User: The target is a bacterial MmcQ/YjbR family DNA-binding protein.

Target sequence: MSKTSKPNTNKPPAAKIAQAAAKKPATKKPATKKPATKKPAGKSALATRKAAVAELRAFGLRFPGAHTKSPWPGHLDLAVRDKTFAYLPTDDRPFSVSCKLPESCGAALMLPFVVPTAYGLGKSGWVSATLEDGAEIPIAMFKEWIEESYRAQAPRTLVRQLDAARTG

Starting nanobody, numbered sequentially: QVKLQESGGGLVQPGESLTLSCAVSVRDFTSYLMGWYRQAPGKQREMVASINSLGFASYLDSVKGRFTVSRDNTKNTVKLQMNSLKPEDTAIYYCNARSYVGPEFQEYWGQGTQVTVSS

Computed backbone of the complex, before any changes:
């Protein structure tokens, strides 16, 4: 069994490094997992994760002018006028959501799975949440994050449009 | 280059304590979610403790109250204080660092340090 993804690779930007071959080893896997016989948790967890991501994306796409942005294969993030307001999980990495939270970042950083998004973005209020496999996904909290981030990134006219739809 | 170097492993008796340390060579240490994972022979790697940039921590249920994770953001170090060690804590312990650089996830692992609690 290879632990080849025990990496000492040190390159920070994943876009450049992932293209170079982030060979993630399997610790073998589900093969002998009797968990499939007593509970198919792995597949059920993946389906639940995919449903959560789809729900978060659908929620963000309802905002005025929201659209998807796919800078790399496997990334399908949320943007308005080409400004990203939510980075959403990809299938091949730990579940992660990043949002700009000018009002809530202090509270968000009190959660043990939240850090400032890496240099530059963290100084402007961006935070990143990363969940372990099988952890409960706080969908309601992430929807609040996505809306706050949208309001921070969108033009004022679109935010007013959102507000009008809520009151009318 | 991001490097994580663990130290402090060893052989101890049940009930004894050990302190693991991880030295982290990065520029932007506070953007990393730091963690300790362990892997016993024949088992999958599991998260033992994690700690964010402000010091808020999460623990595996079986180690709560016995293990304490801490970090020093001025020295770029993470420590795991392991008290009341039990034979089931025997494993290779790995330091882990996770961050996001823009849209990209970054994860780094140390080479591990062996902890053995005699039965």
């Amino acid at each position: 069994m290879s632990k080849t993804s025990k990496p000492n690779t040190n390159k920070p930007p994943a876009a450049k490094i992932a293209q170079a071959a982030a060979k993630k080893p399997a610790t073998k896997k589900p093969a002998t997992k009797k968990p499939a016989t007593k509970k198919p948790a792995g597949k059920s967890a993946l389906a639940t994760r995919k449903a959560a991501v789809a729900e978060l994306r659908a929620f963000g796409l309802r905002f005025p002018g929201a659209h998807t942005k796919s800078p790399w294969p496997g990334h399908l993030d949320l943007a308005v006028r080409d400004k990203t307001f939510a980075y959403l999980p990809t299938d091949d990495r730990p579940f992660s959501v990043s949002c700009k939270l000018p009002e809530s970042c202090g509270a968000a950083l009190m959660l043990p799975f939240v850090v400032p998004t890496a240099y530059g973005l963290g100084k402007s209020g961006w935070v990143s949440a990363t969940l372990e496999d099988g952890a409960e996904i706080p969908i309601a909290m992430f929807k609040e994050w996505i809306e706050e981030s949208y309001r921070a990134q969108a033009p004022r006219t679109l935010v007013r449009q959102l507000d009008a739809a809520r009151t009318g | 280059q991001v490097k994580l170097q663990e130290s402090g492993g060893g052989l101890v008796q049940p009930g004894e304590s050990l302190t693991l340390s991880c030295a982290v060579s990065v520029r932007d240490f506070t953007s990393y979610l730091m963690g300790w994972y362990r892997q016993a022979p024949g088992k999958q790697r599991e998260m033992v403790a994690s700690i964010n940039s402000l010091g808020f921590a999460s623990y595996l249920d079986s180690v709560k109250g016995r293990f304490t994770v801490s970090r020093d953001n001025t020295k770029n170090t993470v420590k795991l204080q392991m008290n009341s060690l039990k034979p089931e804590d025997t494993a290779i312990y790995y330091c882990n660092a996770r961050s996001y650089v823009g849209p990209e996830f970054q994860e780094y692992w140390g080479q591990g340090t062996q902890v053995t609690v005699s039965s």

Reply: Every structure and binding outcome here is a model's prediction, with no assay behind it.

User: Binder Gly102, in CDR3, only grazes target Tyr87, Thr117 and Leu121. What happens to binding with Gly102Ser?

Reply: Predicted binding drops sharply, and no reliable pose emerges. The loop may need glycine's small size or its unusual backbone angles. The starting design stays.

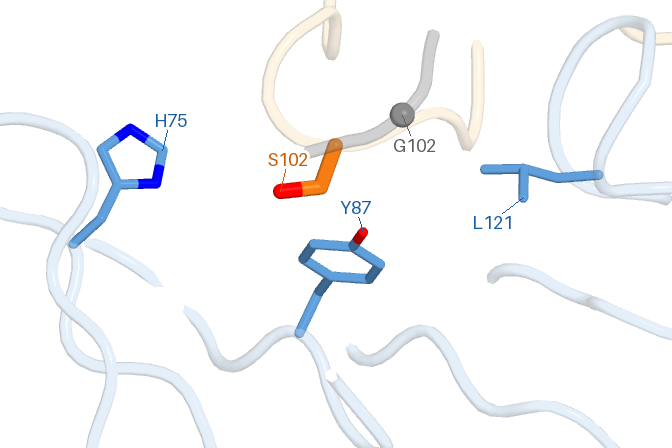
Binder Gly102Ser near target His75, Tyr87 and Leu121, with the old side chain gray, the new one orange and target residues blue. Here and below, any dashes link polar atoms that lie close in one sampled model; some don't hold up in repeat predictions, and the text doesn't count them.

User: Binder Tyr100, in CDR3, rests against target Ser96 and Ser128, hydrogen-bonds to Ser96, and shares a backbone hydrogen bond with target Ala118. Would Tyr100Leu help or hurt?

Reply: It helps, in the prediction. Leucine still packs against both serines, though neither hydrogen bond appears in this pose. The binder shifts, bringing its Ser53 against target Pro116 and its Pro103 against target Pro71. A smaller side chain probably lets it settle more comfortably on these strands. This becomes the best design so far.

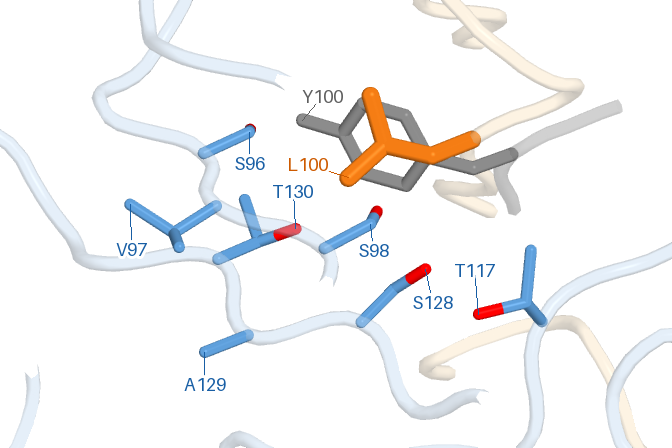
Binder Tyr100Leu near target Ser96, Ser98, Ser128 and Thr130.

User: Binder Thr30, in CDR1, brushes target Val115 and Pro116, while binder Phe56, in CDR2, lies against target Met110 and Pro112. What is the expected effect of Thr30Ile with Phe56Tyr?

Reply: The pair is expected to enhance binding, and both mutations carry forward. The pose moves, but each position keeps its partners. Isoleucine is more hydrophobic than threonine, and tyrosine preserves a flat ring against the target's proline. The contacts don't explain the gain, and neither mutation can be credited alone.

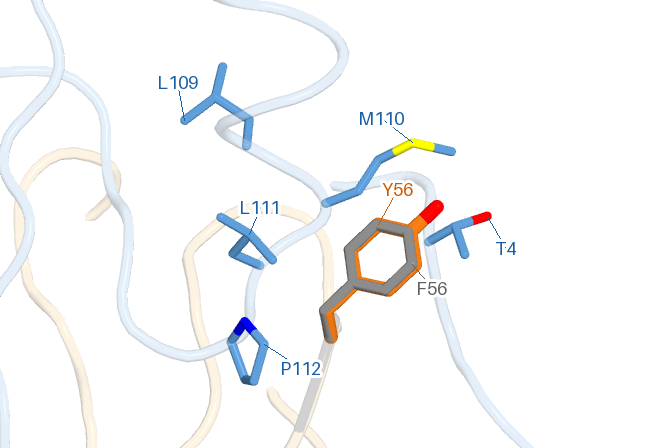
Binder Phe56Tyr near target Leu109, Met110, Leu111 and Pro112.

User: Binder Phe105, in CDR3, packs against target Arg93 and Pro94. Suppose it becomes leucine, Phe105Leu. What happens?

Reply: Modelled binding decreases. Leucine reaches the same partners, but the pose changes and binder Pro103 leaves target Pro71. An aromatic face likely covers arginine and proline better than a branched chain does. Phe105 stays.

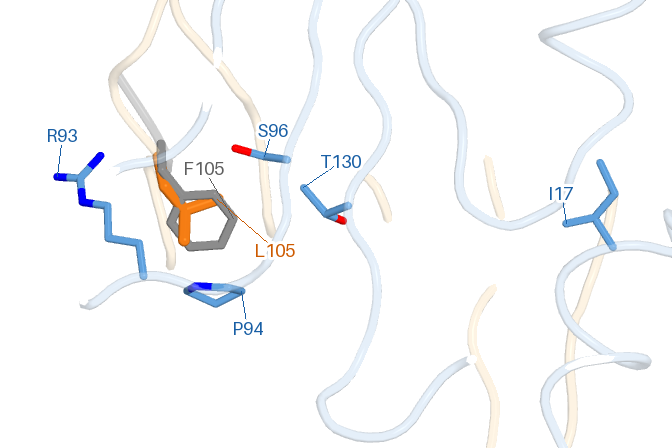
Binder Phe105Leu near target Arg93 and Pro94.

User: Binder Asn52, in CDR2, hydrogen-bonds to the backbone of target Leu109, Leu111 and Val114, and touches target Pro112. Does Asn52Pro help or hurt?

Reply: It is predicted to hurt badly, leaving no trustworthy pose. Asparagine's amide can both donate and accept hydrogen bonds, which suits exposed backbone. Proline has no such group and may also distort CDR2. Asn52 is kept.

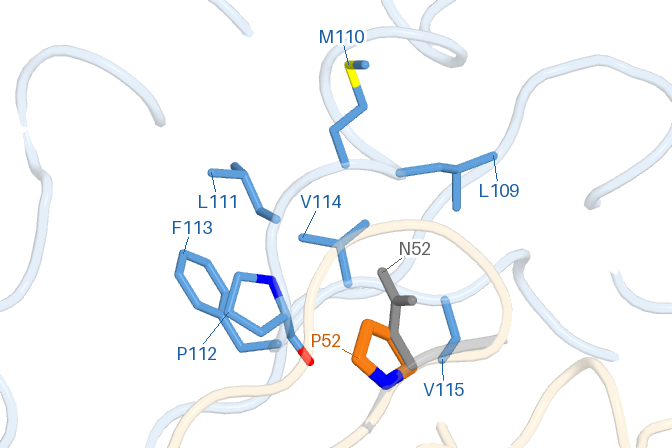
Binder Asn52Pro near target Leu109, Leu111, Pro112 and Val114.

User: Binder Tyr56 sits on target Met110 and Pro112. What should I expect from Tyr56Trp?

Reply: Binding is expected to diminish. Tryptophan meets the same residues from a shifted pose. Its double ring may be too bulky to sit as well as a single ring, although the contacts don't show why. Tyrosine remains.

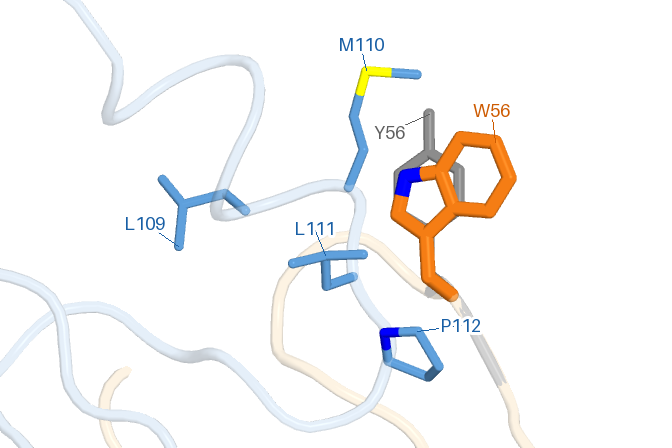
Binder Tyr56Trp near target Met110 and Pro112.

User: Binder Arg98, in CDR3, forms a salt bridge with target Glu132. How does binding respond to Arg98Gln?

Reply: Computed binding falls steeply, and the model cannot place the binder with confidence. Glutamine is shorter and neutral, so the likely cause is the loss of a positive partner for the glutamate. Arg98 stays.

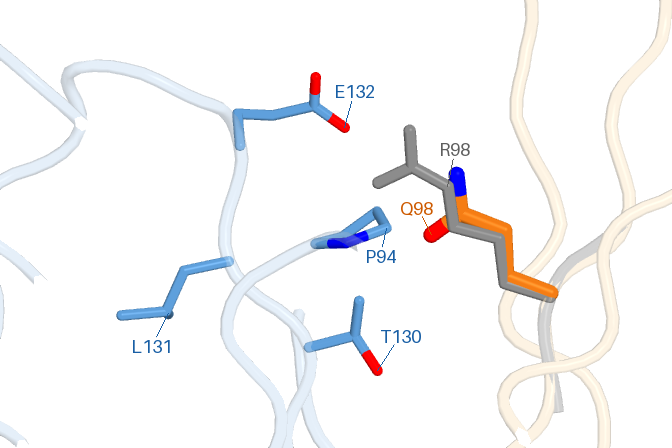
Binder Arg98Gln near target Thr130 and Glu132.

User: Back at binder Tyr56, against target Met110 and Pro112, would Tyr56Thr help or hurt?

Reply: It hurts a great deal in the model. Threonine keeps both partners, touches target Leu111 and hydrogen-bonds to the backbone of target Met110. However, the pose shifts and binder Pro103 loses target Pro71. The added contacts apparently can't replace the ring. Together with the tryptophan result, this suggests a single aromatic ring fits best, and Tyr56 is retained.

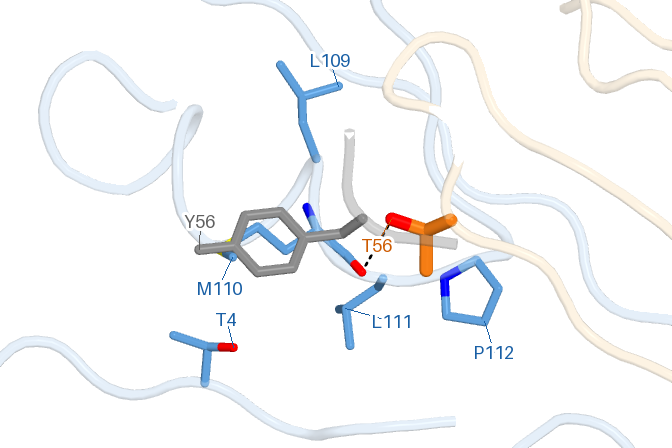
Binder Tyr56Thr near target Met110, Leu111 and Pro112.

User: Binder Val101, in CDR3, leans on target Tyr119. What is the expected effect of Val101Asp?

Reply: It is expected to enhance binding, giving a new best design so far. Aspartate itself only skims target Thr117, Ala118, Tyr119 and Leu121. As the pose adjusts, binder Asp28 packs against target Tyr119 and binder Tyr108 against target Asn8, while binder Pro103 stops packing against target His75. The benefit may therefore be indirect, arising from how the loops sit.

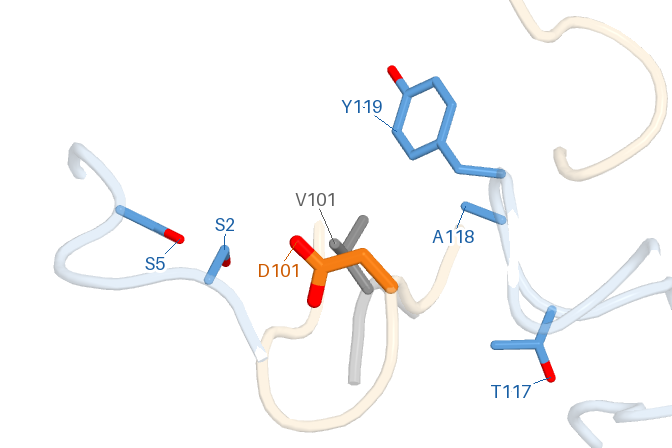
Binder Val101Asp near target Thr117, Ala118 and Tyr119.

User: Binder Leu33, in CDR1, nestles against target Phe113 and Val115. What happens with Leu33Ser?

Reply: Predicted binding decreases greatly, with no dependable pose. Leucine probably fits this hydrophobic patch closely, and a small polar serine cannot reproduce that fit. Leu33 stays.

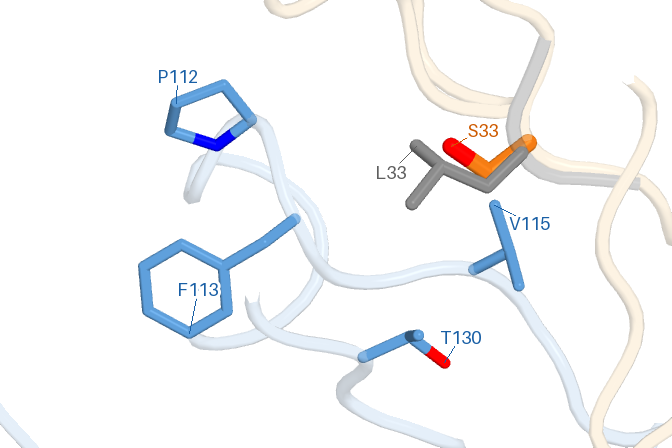
Binder Leu33Ser near target Phe113 and Val115.

User: Binder Leu54, in CDR2, contacts target Leu109, and binder Gly102 lightly touches target Tyr87, Thr117 and Leu121. Would Leu54Tyr with Gly102Thr help or hurt?

Reply: They are predicted to hurt severely, and the model finds no convincing complex. Given the serine result, a side chain at position 102 could be enough to cause this. The effect of Leu54Tyr alone is unknown. Neither mutation is kept.

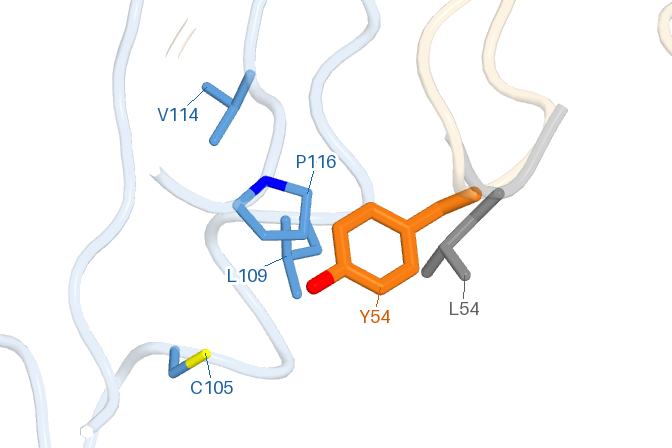
Binder Leu54Tyr near target Leu109, Val114 and Pro116.

User: Binder Pro103, in CDR3, packs against target Tyr87, and its backbone hydrogen-bonds to target His75. What is expected of Pro103Ile?

Reply: Binding is expected to diminish greatly. Isoleucine makes no lasting contact with the target. The pose also shifts, costing binder Asp28 its packing against target Tyr119 and binder Tyr108 its contact with target Asn8. Proline's rigid ring probably holds the loop in shape, so it stays.

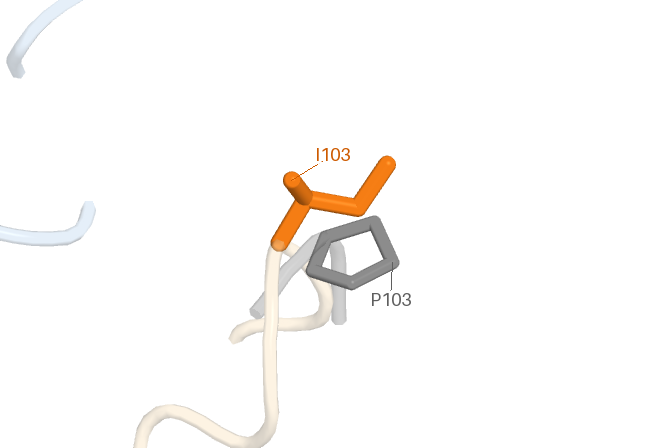
Binder Pro103Ile, with no target residue near enough to draw.

User: Returning to binder Leu33, against target Phe113 and Val115, what does Leu33Met do to binding?

Reply: Modelled binding falls sharply, without a credible pose. Methionine is hydrophobic and similar in size, but unbranched and more flexible. That suggests the patch needs leucine's shape as well as its hydrophobicity. Leucine is kept.

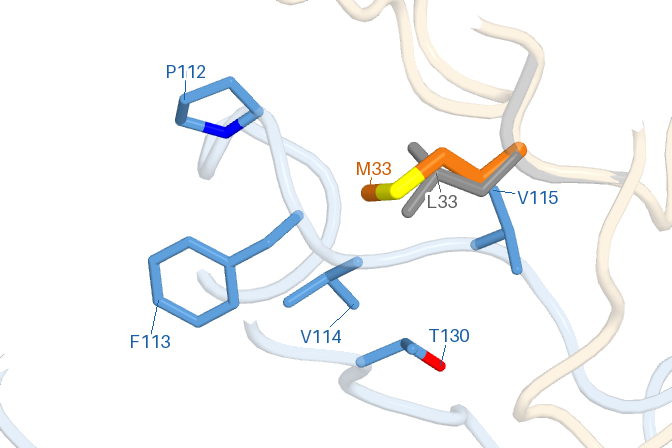
Binder Leu33Met near target Phe113 and Val115.

User: At that same contact with target Phe113 and Val115, does Leu33Ala help or hurt?

Reply: It hurts heavily in the prediction, and the pose is again uncertain. Alanine is nonpolar but likely too short to fill the space. All three replacements point to a specific fit, so Leu33 remains.

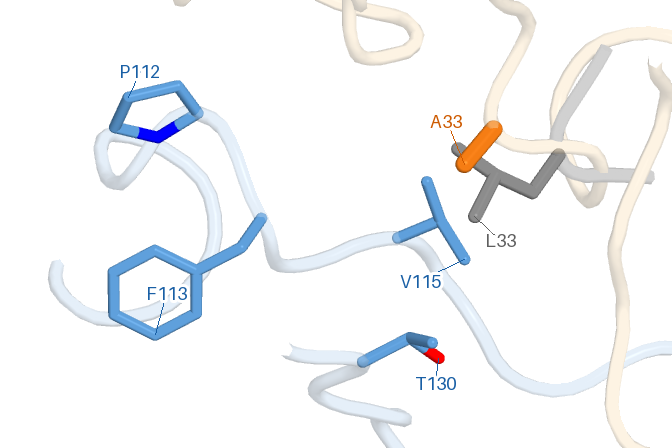
Binder Leu33Ala near target Phe113 and Val115.

User: With binder Pro103 next to target Tyr87 and His75, what is the expected effect of Pro103Arg?

Reply: It is expected to weaken binding greatly. Arginine lies against target Trp72 instead, the pose moves, and binder Tyr108 loses target Asn8. As with isoleucine, giving up proline's backbone constraint seems costly, and the new contact doesn't compensate. Pro103 stays.

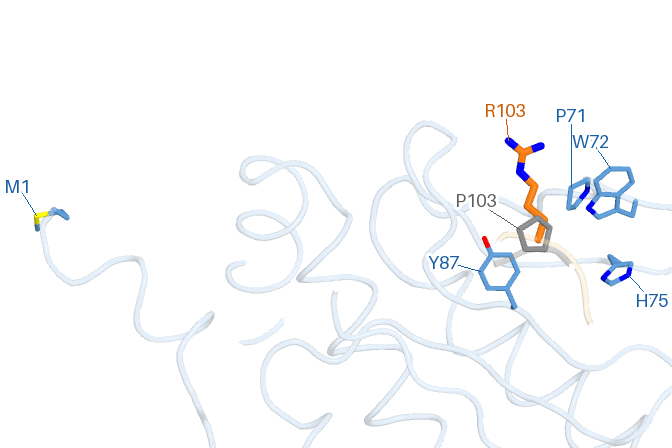
Binder Pro103Arg near target Trp72, His75 and Tyr87.

User: Binder Ile30 makes only glancing contact with target Val115 and Pro116. What happens with Ile30Leu?

Reply: Predicted binding stays about the same. Leucine grazes the same residues, though the pose shifts and binder Tyr108 parts from target Asn8. This peripheral position appears to accept either isomer. The best design so far keeps Ile30.

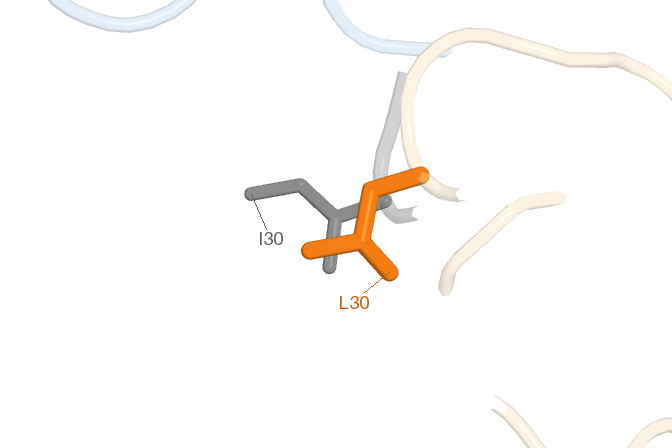
Binder Ile30Leu, with no target residue near enough to draw.

User: Binder Ser53, in CDR2, skims target Leu109, Val115 and Pro116. Binder Glu107, in CDR3, shares a backbone hydrogen bond with target Asn8. Would Ser53Val with Glu107Gln help or hurt?

Reply: The model predicts that they hurt considerably, and it gives no reliable pose. Valine might crowd the loop beside binder Asn52. Glutamine could keep the backbone bond but removes a charge. Their effects can't be separated, and neither is adopted.

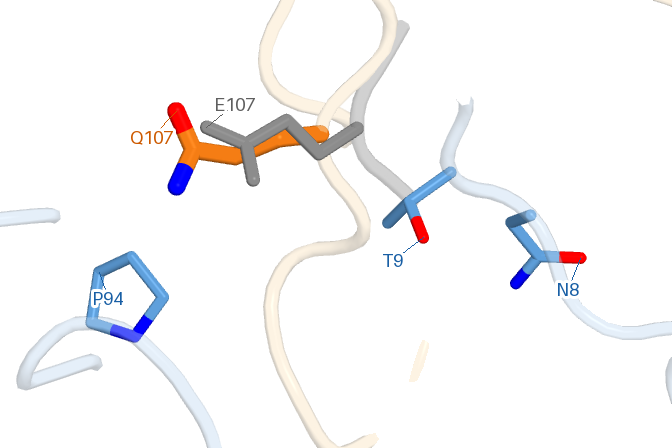
Binder Glu107Gln near target Asn8, Thr9 and Pro94.

User: Which design is best overall?

Reply: The one carrying Thr30Ile, Phe56Tyr, Tyr100Leu and Val101Asp. It is predicted to bind far better than the start, with a confidently modelled interface.

Final sequence: QVKLQESGGGLVQPGESLTLSCAVSVRDFISYLMGWYRQAPGKQREMVASINSLGYASYLDSVKGRFTVSRDNTKNTVKLQMNSLKPEDTAIYYCNARSLDGPEFQEYWGQGTQVTVSS

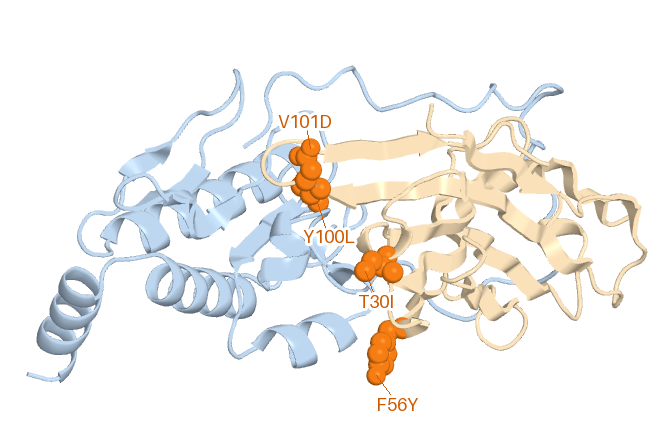
The whole final complex, with the target pale blue, the binder pale orange and the mutated side chains as orange spheres.

User: What does this target want from a binder?

Reply: The predictions favor a close fit along target residues 109 to 115. There, binder Leu33 supplies a branched hydrophobic side chain for target Phe113 and Val115, binder Asn52 an amide for the exposed backbone, and binder Tyr56 a single aromatic ring for target Met110 and Pro112.

In the binder's CDR3, they favor a positive Arg98 opposite target Glu132, a compact Leu100 on target Ser96 and Ser128, and an aromatic Phe105 over target Arg93 and Pro94. Binder Gly102 and Pro103 appear to set the loop's shape, and aspartate is preferred to valine at 101. Binder position 30 accepts isoleucine or leucine.

The predictions argue against replacing the binder's Leu33 or Pro103, putting proline at 52, neutralizing 98, adding a side chain at 102, or enlarging or removing the ring at 56. A new hydrogen bond or contact is not enough when it comes at the expense of the overall fit.